Editing a minibinder against a Halomonas ANTAR domain-containing protein

The target is an ANTAR domain-containing protein from Halomonas, or possibly one domain of it.

Target sequence: MTIMTNGVPDSQESDEVLRQRVAALTQEVETLRQHSKALEQANAALEVTLSTGRAQWQAELAAQAIEKAAEELFGGSLMIHEARSRAGLLQIAQRLRHNAELPPNDHAVAVIGLARWVGRPASPSLEPAEA

Starting binder sequence: MEEEFEEEFEEFEKLEPKSTDELILAALRLLVRIAKKFKKGSEKRKVLKRKLKRFLKNFKKFGLDDSLYPEEDKEKLKDIEEFLSALIEASEEE

All structures and binding effects here are model predictions, and experiments might show something different.

The first variant combines F12L, L48H and K51M. In the starting binder, Phe12 rests on target Ile92 and makes a backbone hydrogen bond to target Arg95, Leu48 lies against target Leu73, and Lys51 forms a salt bridge with target Glu72. The combination is predicted to destabilize the complex severely, and no reliable pose emerges. It shrinks a hydrophobic side chain, makes another polar and removes a charge pair, so the blame cannot be assigned.

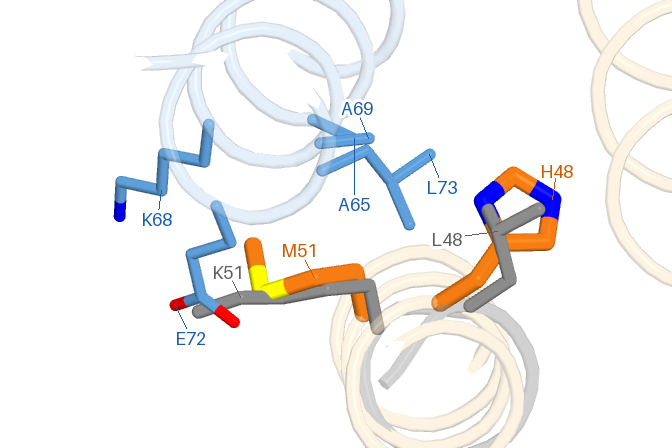
K51M and L48H, overlaid on the earlier pose near target Ala69, Glu72 and Leu73, with old side chains gray, new ones orange and target residues blue. These views use one predicted model apiece and draw its polar contacts as dashes; the discussion ignores those that don't recur across predictions.

F9N changes the binder's first helix, where Phe9 sits against target Ser85, Gly88, Leu89 and Ile92. This edit is expected to hurt badly, leaving the binder without a dependable placement. Glycine has no side chain, so Gly88 probably leaves a hollow that a ring can cover and a small polar amide cannot.

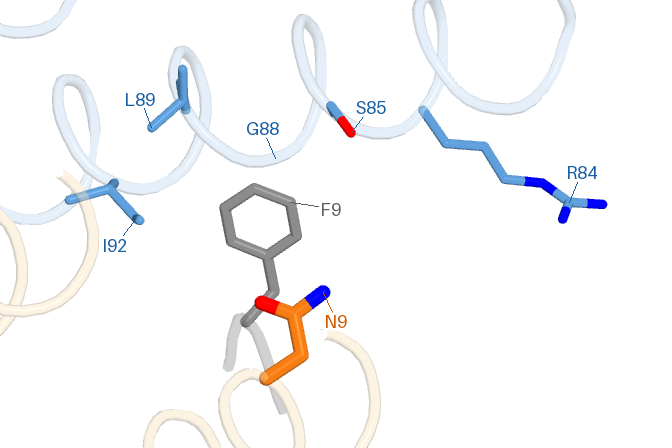
F9N, overlaid on the earlier pose beside target Ser85, Gly88, Leu89 and Ile92.

F12M replaces the binder ring that leans on target Ile92, next to Arg95. The variant underperforms by a wide margin in silico, and its pose is uncertain. Methionine is still greasy, which suggests that this site needs the breadth or rigidity of phenylalanine as well.

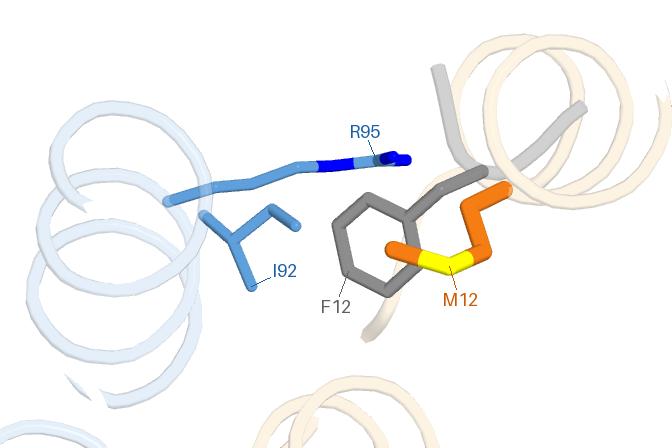
F12M, overlaid on the earlier pose near target Ile92 and Arg95.

F5Y comes paired with R50K. Binder Phe5 touches target Phe74, and binder Arg50 pairs with target Glu72. Conservative as they look, the edits are predicted to be highly damaging, and no trustworthy complex forms. Burying a hydroxyl or losing arginine's reach could be costly, but neither is tested alone.

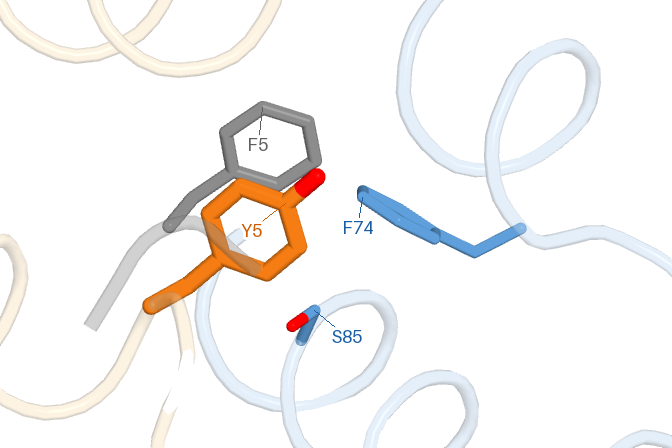
F5Y with target Phe74 and Ser85.

P17G and Y69L both fall in binder loops. Pro17 only grazes target Arg95, while Tyr69 lies against target Arg54. A large destabilization is predicted, with no settled binding mode. Glycine may loosen its loop, and leucine lacks the aromatic face that suits an arginine neighbor; either could be responsible.

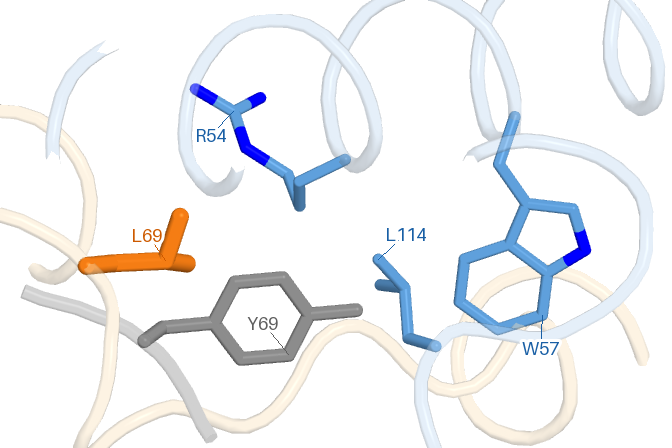
Y69L, overlaid on the earlier pose near target Arg54, Trp57 and Leu114.

F9K returns to the binder ring covering target Gly88, Leu89 and Ile92. Lysine here is expected to hurt greatly, and the binder cannot be placed with confidence. Together with the asparagine result, this suggests that the patch rejects polar groups, even at the end of a long aliphatic stem.

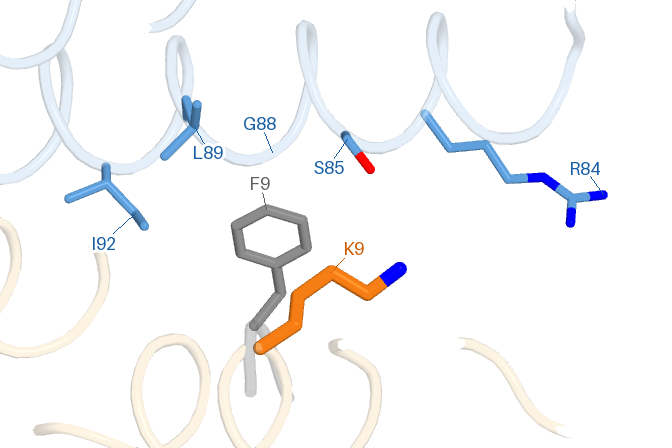
F9K, overlaid on the earlier pose beside target Arg84, Gly88, Leu89 and Ile92.

F62P alters the loop after the binder's third helix, where Phe62 contacts target Trp57. The edit is predicted to stabilize the complex, and this variant becomes the current lead. Pro62 keeps the contact with target Trp57, and binder Phe59 gains a backbone hydrogen bond to target Gln58. Proline stacks well on tryptophan and restricts the backbone, so it may hold the loop in a useful shape.

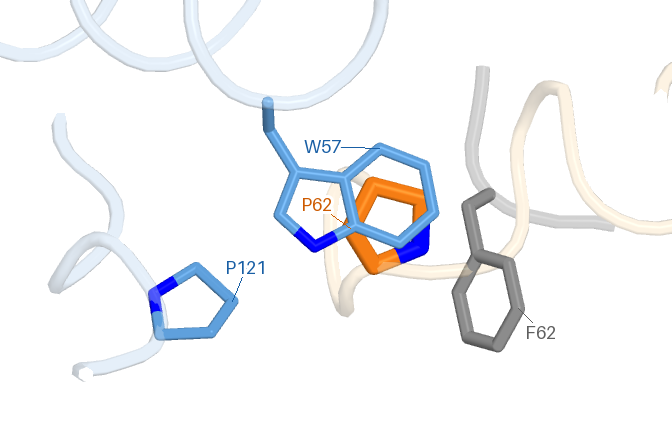
F62P near target Trp57 and Pro121, with the old binder overlaid on the new pose.

On that background come E16Y, K61M and K76G. Binder Glu16 brushes target Arg95, binder Lys61 brushes target Trp57, and binder Lys76 has no consistent partner. The trio falls far short of the current lead in silico and yields no convincing pose. Such light contacts explain little, although glycine could weaken the binder's fourth helix.

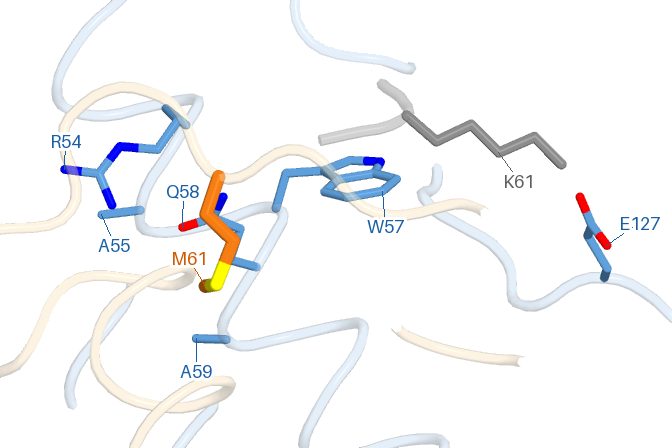
K61M, overlaid on the earlier pose near target Arg54, Trp57 and Gln58.

E13T and K76F change binder Glu13, at the fringe of target Gln91 and Arg95, and binder Lys76, which makes no lasting contact. The pair is predicted to be very damaging. Thr13 makes a backbone hydrogen bond to target Arg95, while Phe76 finds no partner. The binder shifts: its Leu31 and Ile34 gain hydrophobic contacts, but its Val47, Lys51 and Pro62 leave target Leu73, Ala69 and Trp57, respectively. Those losses may outweigh the gains.

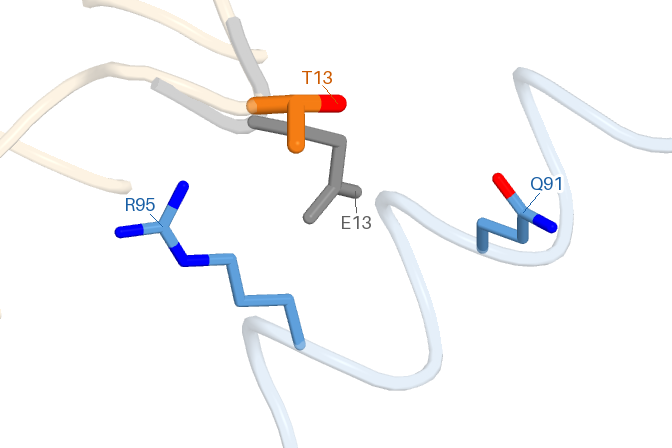
E13T with target Gln91 and Arg95.

The next variant carries E13K, K57R and L64H. In the binder, Glu13 skims target Gln91 and Arg95, Lys57 has no stable contact, and Leu64 rests on target Arg54. These edits are expected to hurt substantially. Lys13 stays peripheral, Arg57 remains unengaged, and His64 lets go of the target. The pose moves, and binder Val47, Lys51 and Pro62 lose the same contacts as in the previous variant. Both variants replace Glu13, but neither isolates it.

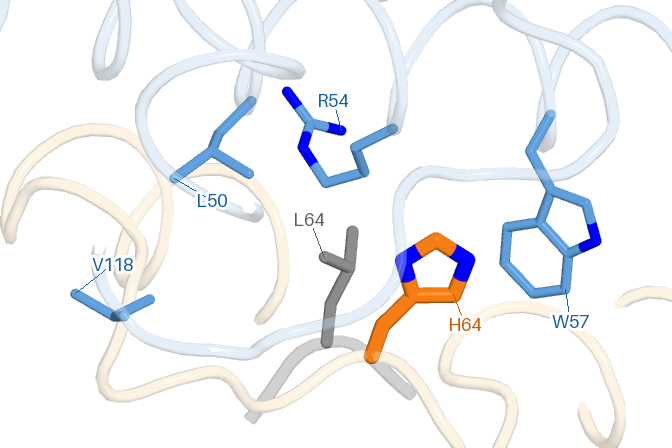
L64H with target Leu50, Arg54 and Trp57.

K18Q and F59Q replace binder Lys18, which has no regular target partner, and binder Phe59, which lies on target Gln58 and makes a backbone hydrogen bond to it. This variant outperforms the current lead in silico and takes its place. Gln18 stays clear of the target, while Gln59 now meets target Leu61. In the shifted pose, binder Phe5, Ile24 and Leu31 pick up target Phe74, Leu96 and Ala69, respectively, though binder Leu30, Val47 and Lys51 lose contacts. The reseating may account for the gain, but the edits cannot be credited separately.

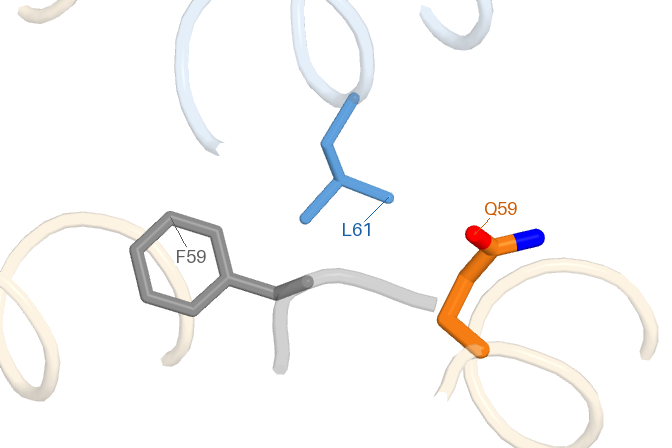
F59Q beside target Leu61, with the old binder overlaid on the new pose.

F38A and K61R act on binder Phe38, which touches target Leu73 and Phe74, and binder Lys61, which lies along target Trp57. They are predicted to be tolerated, with no clear gain, and are not carried forward. Ala38 retains only target Phe74. Arg61 keeps target Trp57, reaches target Arg54 and hydrogen bonds to the backbone of target Leu50. Other contacts come and go, including a lost salt bridge between binder Lys44 and target Glu82, so gains and losses may simply cancel.

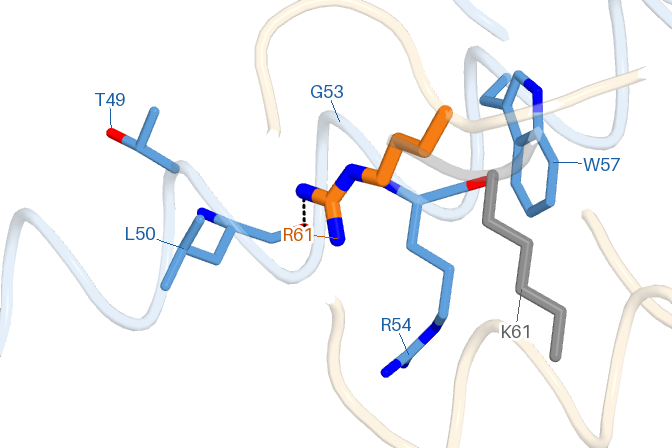
K61R with target Leu50, Arg54 and Trp57.

F9I, L15A and L31F are tried together. Binder Phe9 covers the patch around target Gly88, binder Leu15 lightly touches target Arg95, and binder Leu31 nestles against target Ile66, Ala69 and Leu89. The set is predicted to destabilize the complex sharply, and no credible pose remains. Isoleucine may cover the patch poorly, or a ring at position 31 may crowd its neighbors.

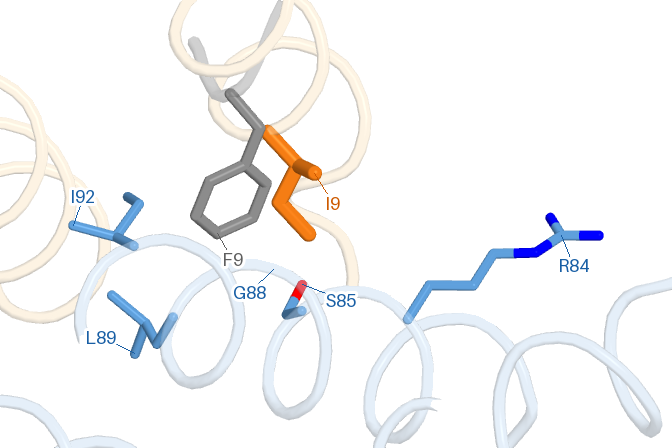
F9I, overlaid on the earlier pose beside target Ser85, Gly88, Leu89 and Ile92.

P17N changes only the binder loop proline at the edge of target Arg95. It underperforms heavily in silico. Asn17 has no persistent contact. Binder Ile24 gains target Ala62, but binder Tyr69 leaves target Leu50, and binder Lys76 and Ile80 leave target Gln58. Since the proline hardly touches the target, its value probably lies in shaping the loop before the second helix, which would also fit the P17G variant.

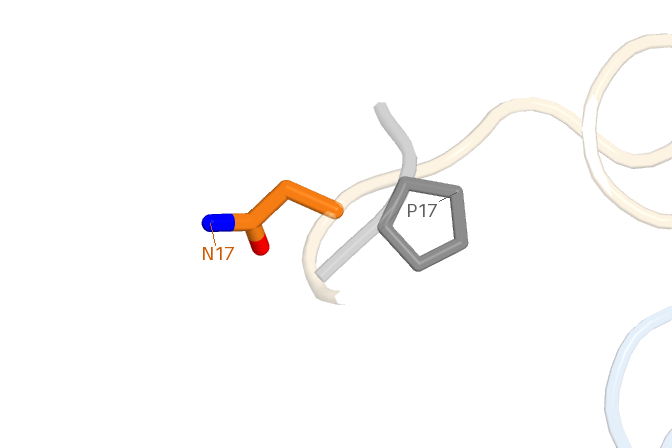
P17N, with the old binder overlaid on the new pose and no target residue close enough to draw.

F9I and L15A reappear, now with L64F. Binder Phe9 again starts on the target's Gly88 patch, while binder Leu15 and Leu64 just reach target Arg95 and Leu50, respectively. Severe damage is predicted, and the pose is unresolved. L31F is therefore not needed for such a drop. Suspicion falls on the shared edits, especially F9I given the other results at that position, though it is never tested alone.

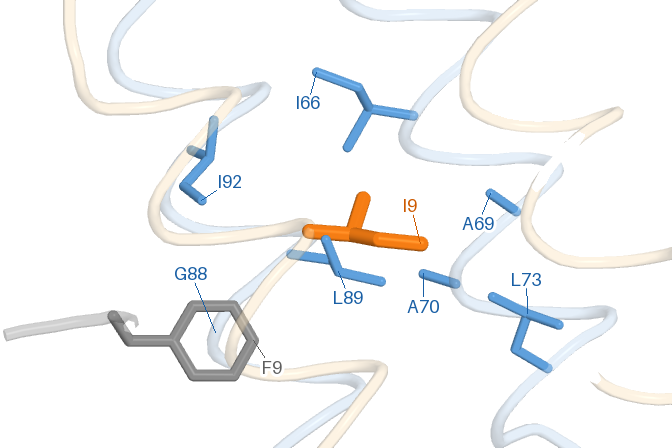
F9I, overlaid on the earlier pose near target Ile66, Leu73, Leu89 and Ile92.

K51I, F55Y and Q59F edit the binder's third helix and the following loop. Lys51 pairs with target Glu72, Phe55 lies across target Leu61, Gln64, Ala65 and Lys68, and Gln59 touches target Leu61. The combination is predicted to be advantageous and becomes the current lead. Ile51 trades the salt bridge for packing against target Ala65, Lys68 and Ala69. Tyr55 contacts target Leu61 and Ala62 and hydrogen bonds to the backbone of target Gln58, while the restored Phe59 recovers its hold on that glutamine.

Elsewhere, binder Ile24, Asn58 and Pro70 gain contacts, and binder Leu31 and Ile34 give some up. A branched hydrophobe plausibly suits this alanine-rich target helix, and the tyrosine hydroxyl may fix the ring in place, but the individual contributions are unknown.

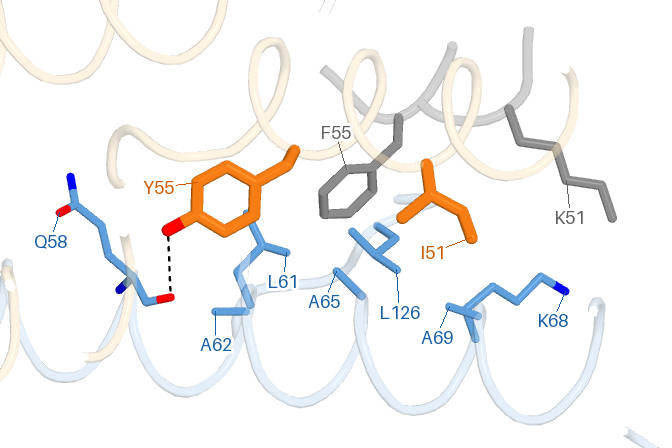
F55Y and K51I along target Gln58, Leu61, Ala62, Ala65, Lys68 and Ala69, with the old binder overlaid on the new pose.

D21I and Y55W replace binder Asp21, the salt-bridge partner of target Arg54, and binder Tyr55, which bonds to the backbone of target Gln58. The pair is expected to hurt a great deal. Ile21 settles on target Ala55 and Trp55 on target Ala62 and Ala65, but both polar links disappear, as do hydrogen bonds from binder Lys44 and Asn58. The new packing, and a salt bridge from binder Arg50 to target Glu72, apparently cannot compensate.

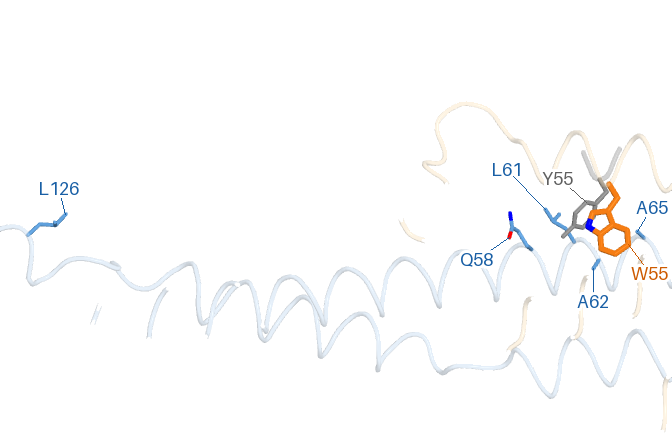
Y55W with target Gln58, Leu61, Ala62 and Ala65.

F59M and K61A change binder Phe59, on target Gln58, and binder Lys61, on target Trp57. The variant performs about as well as the current lead in silico and is not adopted. Met59 preserves both the packing and the backbone hydrogen bond, and Ala61 still touches target Trp57. This loop seems to depend more on its backbone path than on those particular side chains.

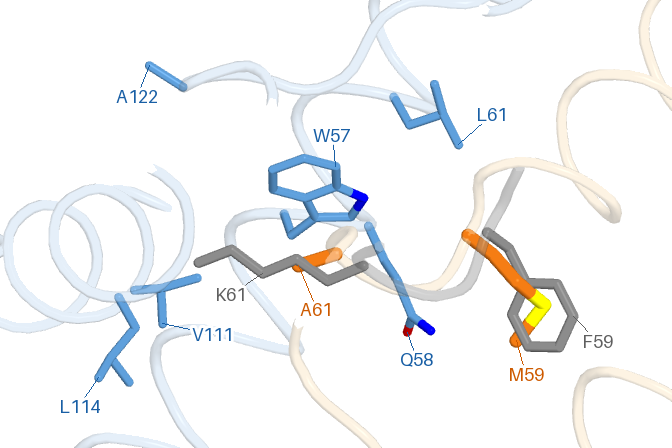
F59M and K61A near target Trp57, Gln58 and Leu61.

The best design overall carries K18Q, K51I, F55Y and F62P, with position 59 back at phenylalanine. It far outperforms the starting binder in silico, and its interface is predicted with confidence.

Final binder sequence: MEEEFEEEFEEFEKLEPQSTDELILAALRLLVRIAKKFKKGSEKRKVLKRILKRYLKNFKKPGLDDSLYPEEDKEKLKDIEEFLSALIEASEEE

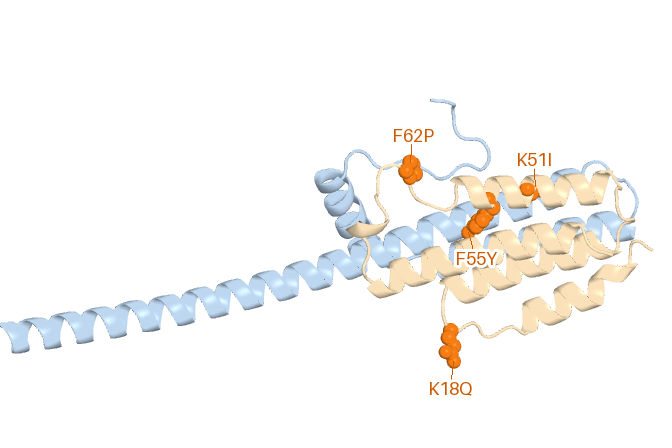
The whole final complex, with the target pale blue, the binder pale orange and side chains that differ from the start as orange spheres.

For this target, the predictions favor phenylalanine at binder positions 9 and 12, covering the target surface around Gly88, Leu89 and Ile92. They also favor proline at binder position 17, probably for loop shape, and at 62, against target Trp57. Single edits support each of these choices.

With less certainty, because the edits came in groups, they favor a branched hydrophobe at binder position 51 against target Ala65 and Ala69, tyrosine at 55 reaching the backbone of target Gln58, and aspartate at 21 opposite target Arg54. Binder Phe5, Leu31, Leu48 and Tyr69 supply further packing and are best kept, while positions 38, 59 and 61 appear more forgiving. The changes to avoid are polar or charged groups at binder position 9, loss of the ring at 12, a looser loop at 17, and extra hydrophobic bulk that costs the polar links to target Arg54 and Gln58.